Designing a minibinder against a Lactobacillales hydrolase-family protein

A tyrosine stands out on one strand of the target, where both the helix and the first strand of a 64-residue minibinder lean against it. The target is a choloylglycine hydrolase/NAAA C-terminal domain-containing protein from Lactobacillales, and the sequence shown may be one domain of it.

Target sequence: MCTSIVYSSNNHHYFGRNLDLEISFGEHPVITPRNYEFQYRKLPSKKAKYAMVGMAIVENNYPLYFDAANEEGLGIAGLNFAGPCHYFPKNAEKNNVTPFELISYLLSQYTTVAEVKEALKDVSLVNINFSEKLPLSPLHWLMADKSGESIVVESTLSGLHVYDNPVHVLTNNPEFPGQLRNLANYSNIAPA

Starting binder: MSDEEKLLKILEEILEENKKKFGESSSGSIQLVKLSPKPTIIFKTKNGETFKYDKEKGLTKYKE

The two are predicted to dock like this:
Amino acid sequence: MCTSIVYSSNNHHYFGRNLDLEISFGEHPVITPRNYEFQYRKLPSKKAKYAMVGMAIVENNYPLYFDAANEEGLGIAGLNFAGPCHYFPKNAEKNNVTPFELISYLLSQYTTVAEVKEALKDVSLVNINFSEKLPLSPLHWLMADKSGESIVVESTLSGLHVYDNPVHVLTNNPEFPGQLRNLANYSNIAPA
Amino acid sequence: MSDEEKLLKILEEILEENKKKFGESSSGSIQLVKLSPKPTIIFKTKNGETFKYDKEKGLTKYKE
Repeated sequence: MCTSIVYSSNNHHYFGRNLDLEISFGEHPVITPRNYEFQYRKLPSKKAKYAMVGMAIVENNYPLYFDAANEEGLGIAGLNFAGPCHYFPKNAEKNNVTPFELISYLLSQYTTVAEVKEALKDVSLVNINFSEKLPLSPLHWLMADKSGESIVVESTLSGLHVYDNPVHVLTNNPEFPGQLRNLANYSNIAPA
Repeated sequence: MSDEEKLLKILEEILEENKKKFGESSSGSIQLVKLSPKPTIIFKTKNGETFKYDKEKGLTKYKE
């Protein structure tokens, strides 16, 4: 069970997550420096504009981040999303990003949730395993920036969905609209 | 107690509950990012070590 939160107090905005794994993958803190050239399966390689740090495993010299933030204050966490999650075959009209590249793809190039929202309009999450022994994990993501704005990104059978996150929390399931409905049920207060 | 310290404790309590559930083979870590006004990334590894990263100083040990 993973939880990710965004918290604001005065001029301070925070992004937090706990990464709870039943069995360790050997994950550890990994720094990716500026100008690191990320290789992509279906896109040209590109140099990182921003350094990032997060919890990852490194396989074949590639950082597989579970969560990370860049030096300009954009943070992303991936959370397990087993039931609703769906990834797609290659789409020639989109930027095909694998789920294991998404954190690096966004943090290497962007600093705000607004920029991420625009970029995601042209993204499709493609169903390509990292390797036969490292298949895709079903994930959804919480993303937040230094303005305190946050979004939830989910890939389901109906496509890639980008939701504004006014409640600043994400857990594993259900789909985010369902999580909002659950929270609304608890926020109902009798008139007196 | 600062907001950073309170948030770290909340995340630690969640990890502690999961550790009881999954046993010693389980893994848990925390990332807490102070996004503003100056971005600072704080993380606590599964071994209990706490580190801090920012643009000017790079990686350093976290002091409370």

None of these binders was made or assayed, so structures and binding effects alike are predictions. Each round makes replacements in the template, meaning the best design so far, and is judged against it. Residues belong to the binder unless assigned to the target.

1. L35N sends computed binding down. Leu35, in the loop after the first strand, makes a backbone hydrogen bond with target His13 and nestles among target Tyr14, Phe15 and Ala144. The variant has no reliable pose, probably because a polar amide substitutes poorly for leucine's hydrocarbon.

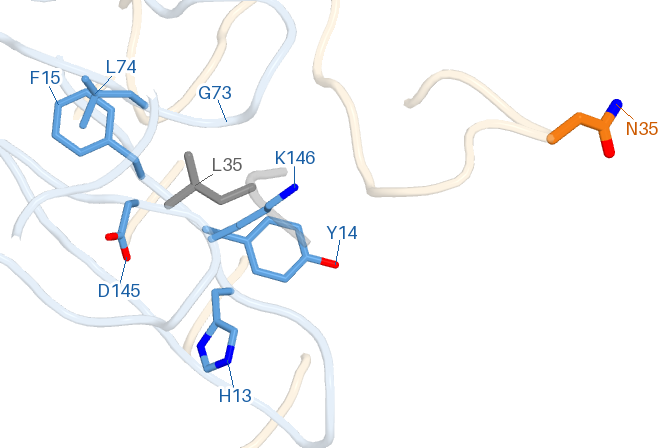
L35N, with the old side chain gray, the new one orange, and target residues including His13, Tyr14 and Phe15 blue. Here and below, any dashes link polar atoms that lie close in one sampled model; the discussion ignores those that don't recur across predictions.

2. E4F+S29L+Y53F underperforms in silico. In the template, helix residue Glu4 rests on target Tyr14, Ser29 pairs its backbone with target Leu19, and Tyr53 on the third strand covers target Ile31 and Val53. Leucine may crowd the strand pairing, but the variant cannot be placed with confidence and no replacement is isolated.

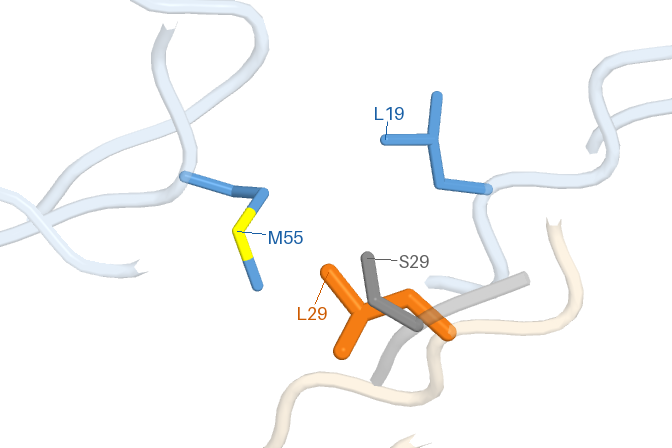
S29L beside target Leu19 and Met55.

3. K55L leaves computed binding about level, and the template stays. This loop position gives up a salt bridge to target Glu72 and gains nonpolar contact with target Ile31 and Ala51. The two effects plausibly cancel.

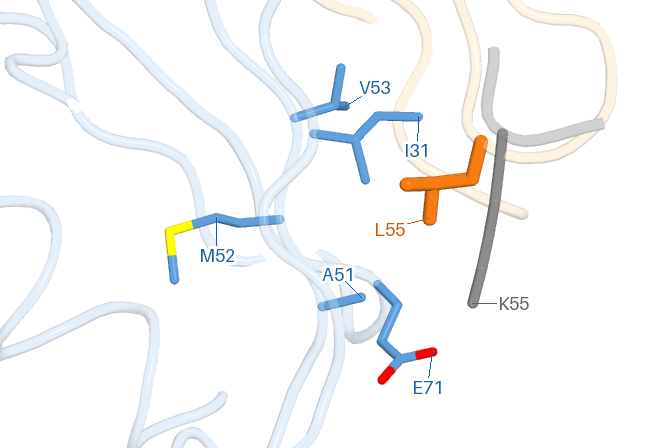
K55L near target Ile31, Ala51 and Glu71.

4. S27D+P37G+K46R is expected to be a weaker binder. Ser27 on the first strand hydrogen-bonds to target Glu27, while loop residues Pro37 and Lys46 meet target His12 and Ser24, respectively. No dependable pose emerges. Aspartate could repel that glutamate, though the other replacements may share the blame.

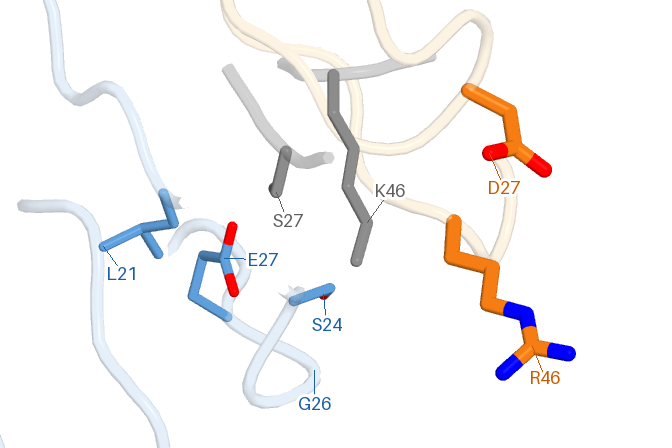
S27D+K46R with target Leu21, Ser24 and Glu27.

5. With L32R, computed binding goes up sharply, and the variant becomes the template. Leu32 on the first strand lay against target Tyr14, whereas arginine only grazes target Phe15 and Gly16. The helix gains contacts with target Ile5 and Tyr7, although binder Asn18 loses target Asp20. Arginine's own contacts do not explain the gain, which may come from a better-seated helix.

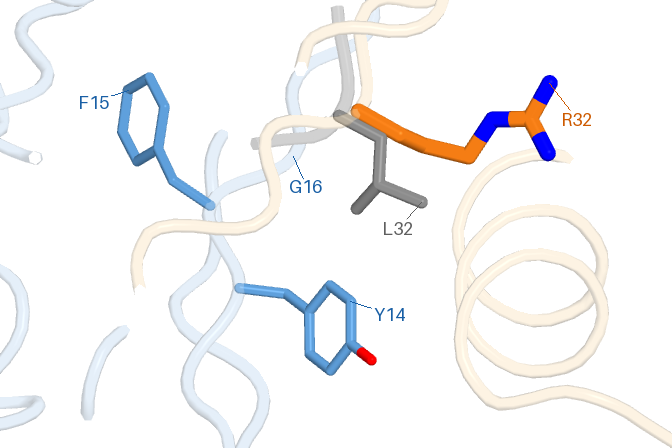
L32R beside target Tyr14, Phe15 and Gly16.

6. L35K underperforms badly in silico. The loop leucine's extensive packing around target Tyr14 and Phe15 gives way to an uncertain pose. Burying a charge there is likely to be costly, consistent with the result for polar asparagine.

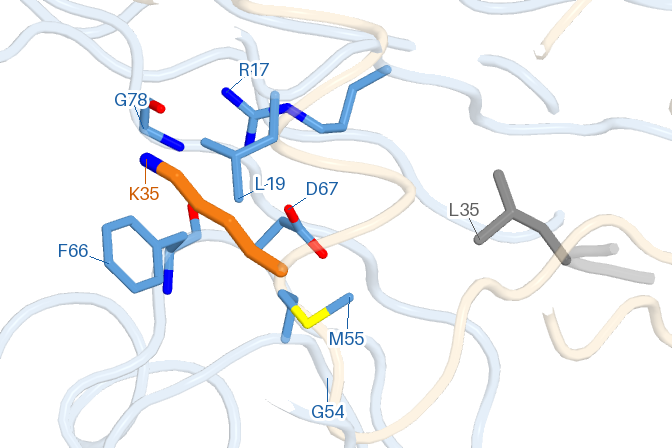
L35K overlaid on the template's pose, with target Arg17, Met55 and Asp67.

7. L11F+N18Q+S26L lowers computed binding steeply. On the template's helix, Leu11 fits against target Ile5, Gly16 and Arg17, and binder Asn18 touches target Met1. Ser26 hydrogen-bonds to the target backbone from Leu21 to Ile23. All three replacements add bulk, so crowding is plausible, but there is no trustworthy pose to confirm it.

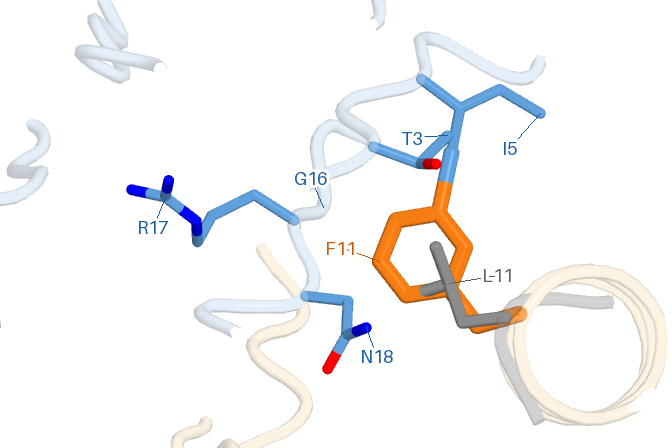
L11F among target Ile5, Gly16 and Arg17.

8. For E4Y+S26L+L59Q, computed binding goes down. Tyr4 keeps the helix's contact with target Tyr14, but Leu26 loses serine's hydrogen bonds, and Gln59 on the fourth strand lets go of target Pro29. Either loss, one polar and one hydrophobic, could account for the decline.

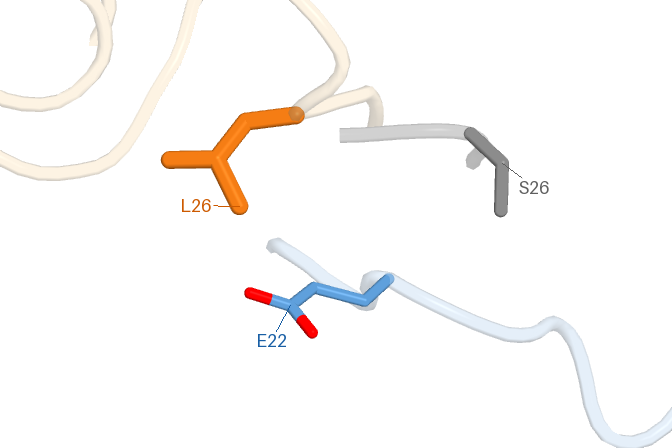
S26L next to target Glu22.

9. P37N outperforms the template in silico and is carried forward. The loop proline sat against target His12, while asparagine lightly brushes target Glu71, Glu72 and Lys146. Neighboring Leu35 and Ser36 actually lose contacts, so the interface offers no clear explanation. Releasing proline's backbone constraint may let the loop relax.

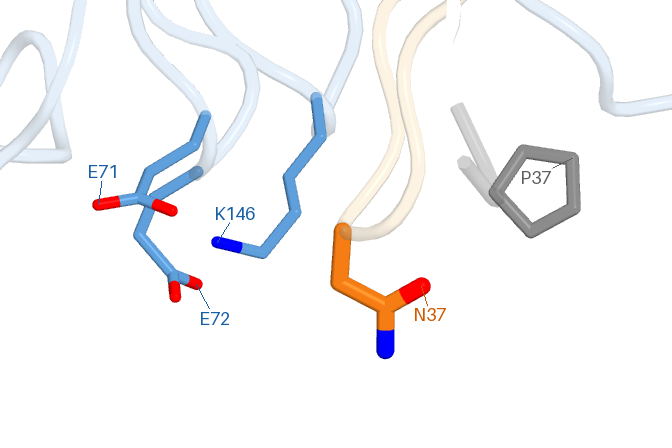
P37N with target Glu71, Glu72 and Lys146.

10. S25K+G28S+I41M is expected to be a stronger binder and becomes the template. Loop position 25, formerly without a stable contact, now forms a salt bridge with target Glu22. Ser28 hydrogen-bonds to target Asp20, which glycine hardly reached. On the second strand, Met41 keeps isoleucine's contact with target Val53 and adds target Gly54. Complementing the acidic patch and extending the packing may both help, but the credit cannot be divided.

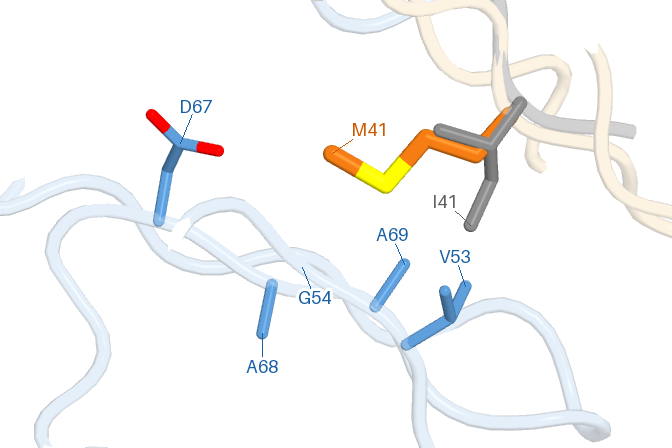
I41M near target Val53, Gly54 and Ala69.

11. L35H brings a large fall in computed binding. Leucine's contacts with the target's His13 to Phe15 and Ala144 to Lys146 have no convincing counterpart, since the variant's pose is unresolved. A rigid, polar ring fares poorly, as did asparagine and lysine, suggesting that this pocket prefers an aliphatic side chain.

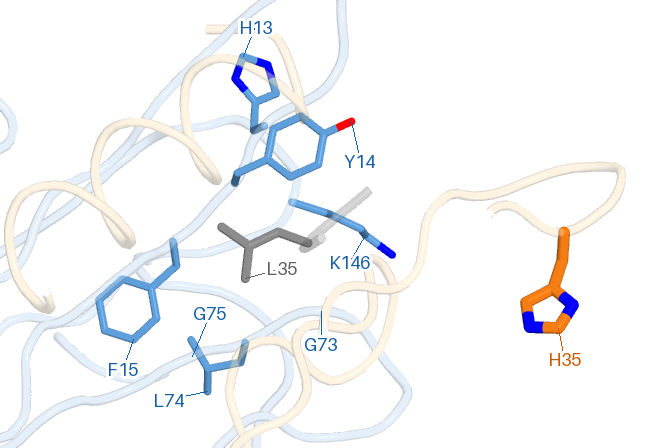
L35H with target His13, Tyr14 and Phe15.

12. Q31W is expected to be a much weaker binder. Both residues pair the first strand's backbone with target Arg17, but only glutamine hydrogen-bonds to target Asp67. Tryptophan adds packing against target Phe15, Ala68 and Ala69, while the helix loses contacts with target Tyr7. The larger surface apparently does not repay the lost bond and the disturbed helix.

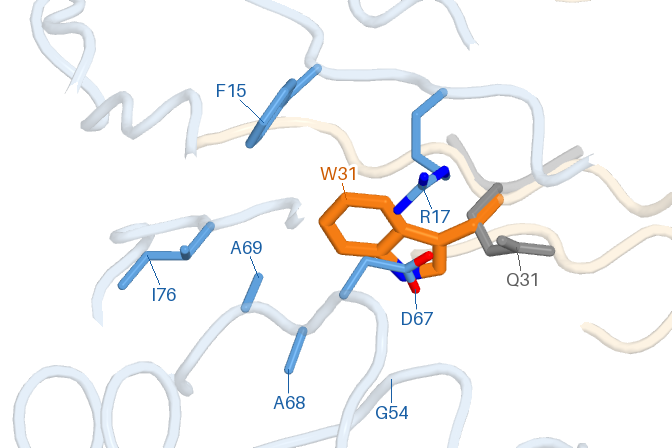
Q31W among target Phe15, Arg17 and Asp67.

13. R32N underperforms by a wide margin in silico. Like arginine, asparagine only skims the target strand, but helix residues Asp3 and Leu11 lose hydrogen bonds to target Tyr14 and Asn18. Together with round 5, this suggests that arginine's length or charge matters, beyond the mere removal of leucine.

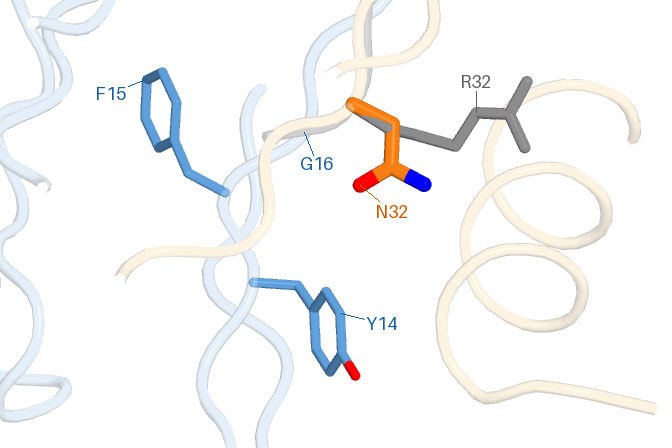
R32N beside target Tyr14, Phe15 and Gly16.

14. Under L11Q+Q31E+M41I, computed binding drops far below the template's. The variant lacks a credible pose, and each replacement is suspect. Glutamine makes the helix's contact with target Ile5 polar, glutamate would face the like charge of target Asp67, and isoleucine may give up methionine's reach to target Gly54.

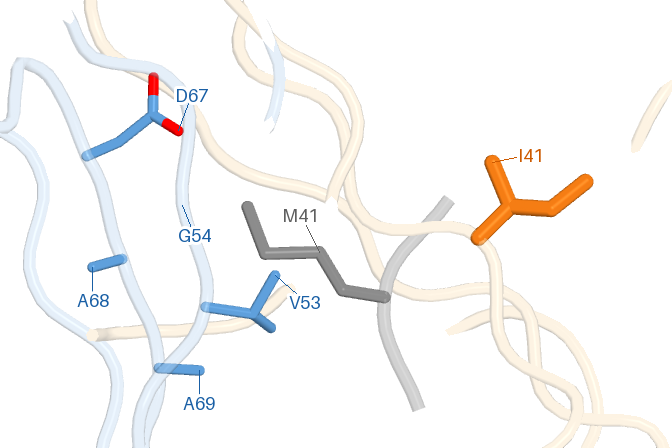
M41I near target Val53, Gly54 and Asp67.

15. L15M+I30A+V33K heavily underperforms in silico. Leu15 on the helix and Ile30 on the first strand touch the target only lightly, whereas Val33 pairs with target Phe15 and presses against target Ala69. Lysine may be unwelcome in that nonpolar spot, and alanine may weaken the strand. With three replacements and no settled pose, the cause remains open.

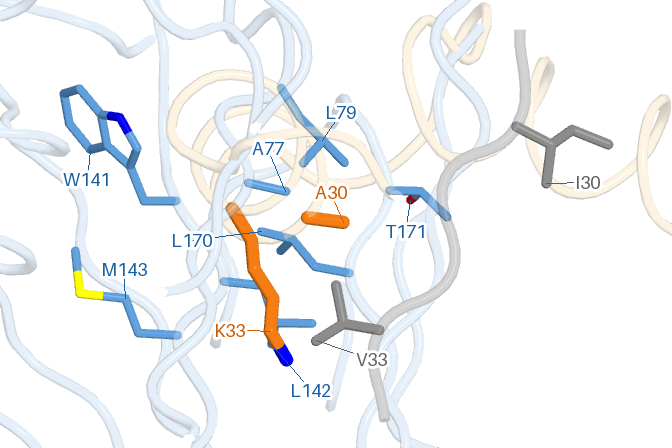
I30A+V33K overlaid on the template's pose, with target Leu79, Trp141 and Met143.

The best design is the template from round 10, which carries S25K+G28S+L32R+P37N+I41M. Its interface is confidently modelled, and it is expected to be a much stronger binder than the starting design.

Final binder: MSDEEKLLKILEEILEENKKKFGEKSSSSIQRVKLSNKPTMIFKTKNGETFKYDKEKGLTKYKE

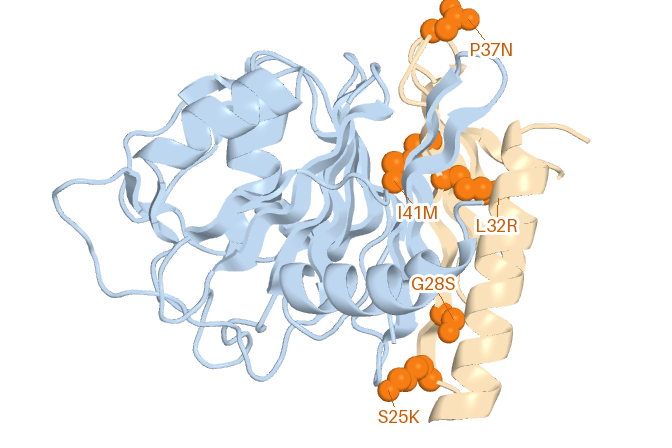
The final complex, with the target pale blue, the binder pale orange, and side chains that differ from the start as orange spheres.

The predictions favor a binder whose first strand and following loop pair with the target backbone from His13 to Leu21. Along that stretch they prefer leucine at 35 for the pocket by target Phe15, glutamine at 31 to hydrogen-bond with target Asp67, and arginine at 32 despite its sparse contacts. Asparagine is preferred to proline at 37, while position 55 accepts lysine or leucine.

Evidence from combined replacements is less specific. It favors nonpolar side chains at Leu11, Val33 and Met41, small hydrogen-bonding serines from 26 to 29, and a lysine at 25 facing target Glu22. The predictions argue against polar or charged residues at 35 and tryptophan at 31 and, more tentatively, against bulk in the serine stretch or negative charges beside target Glu27 and Asp67.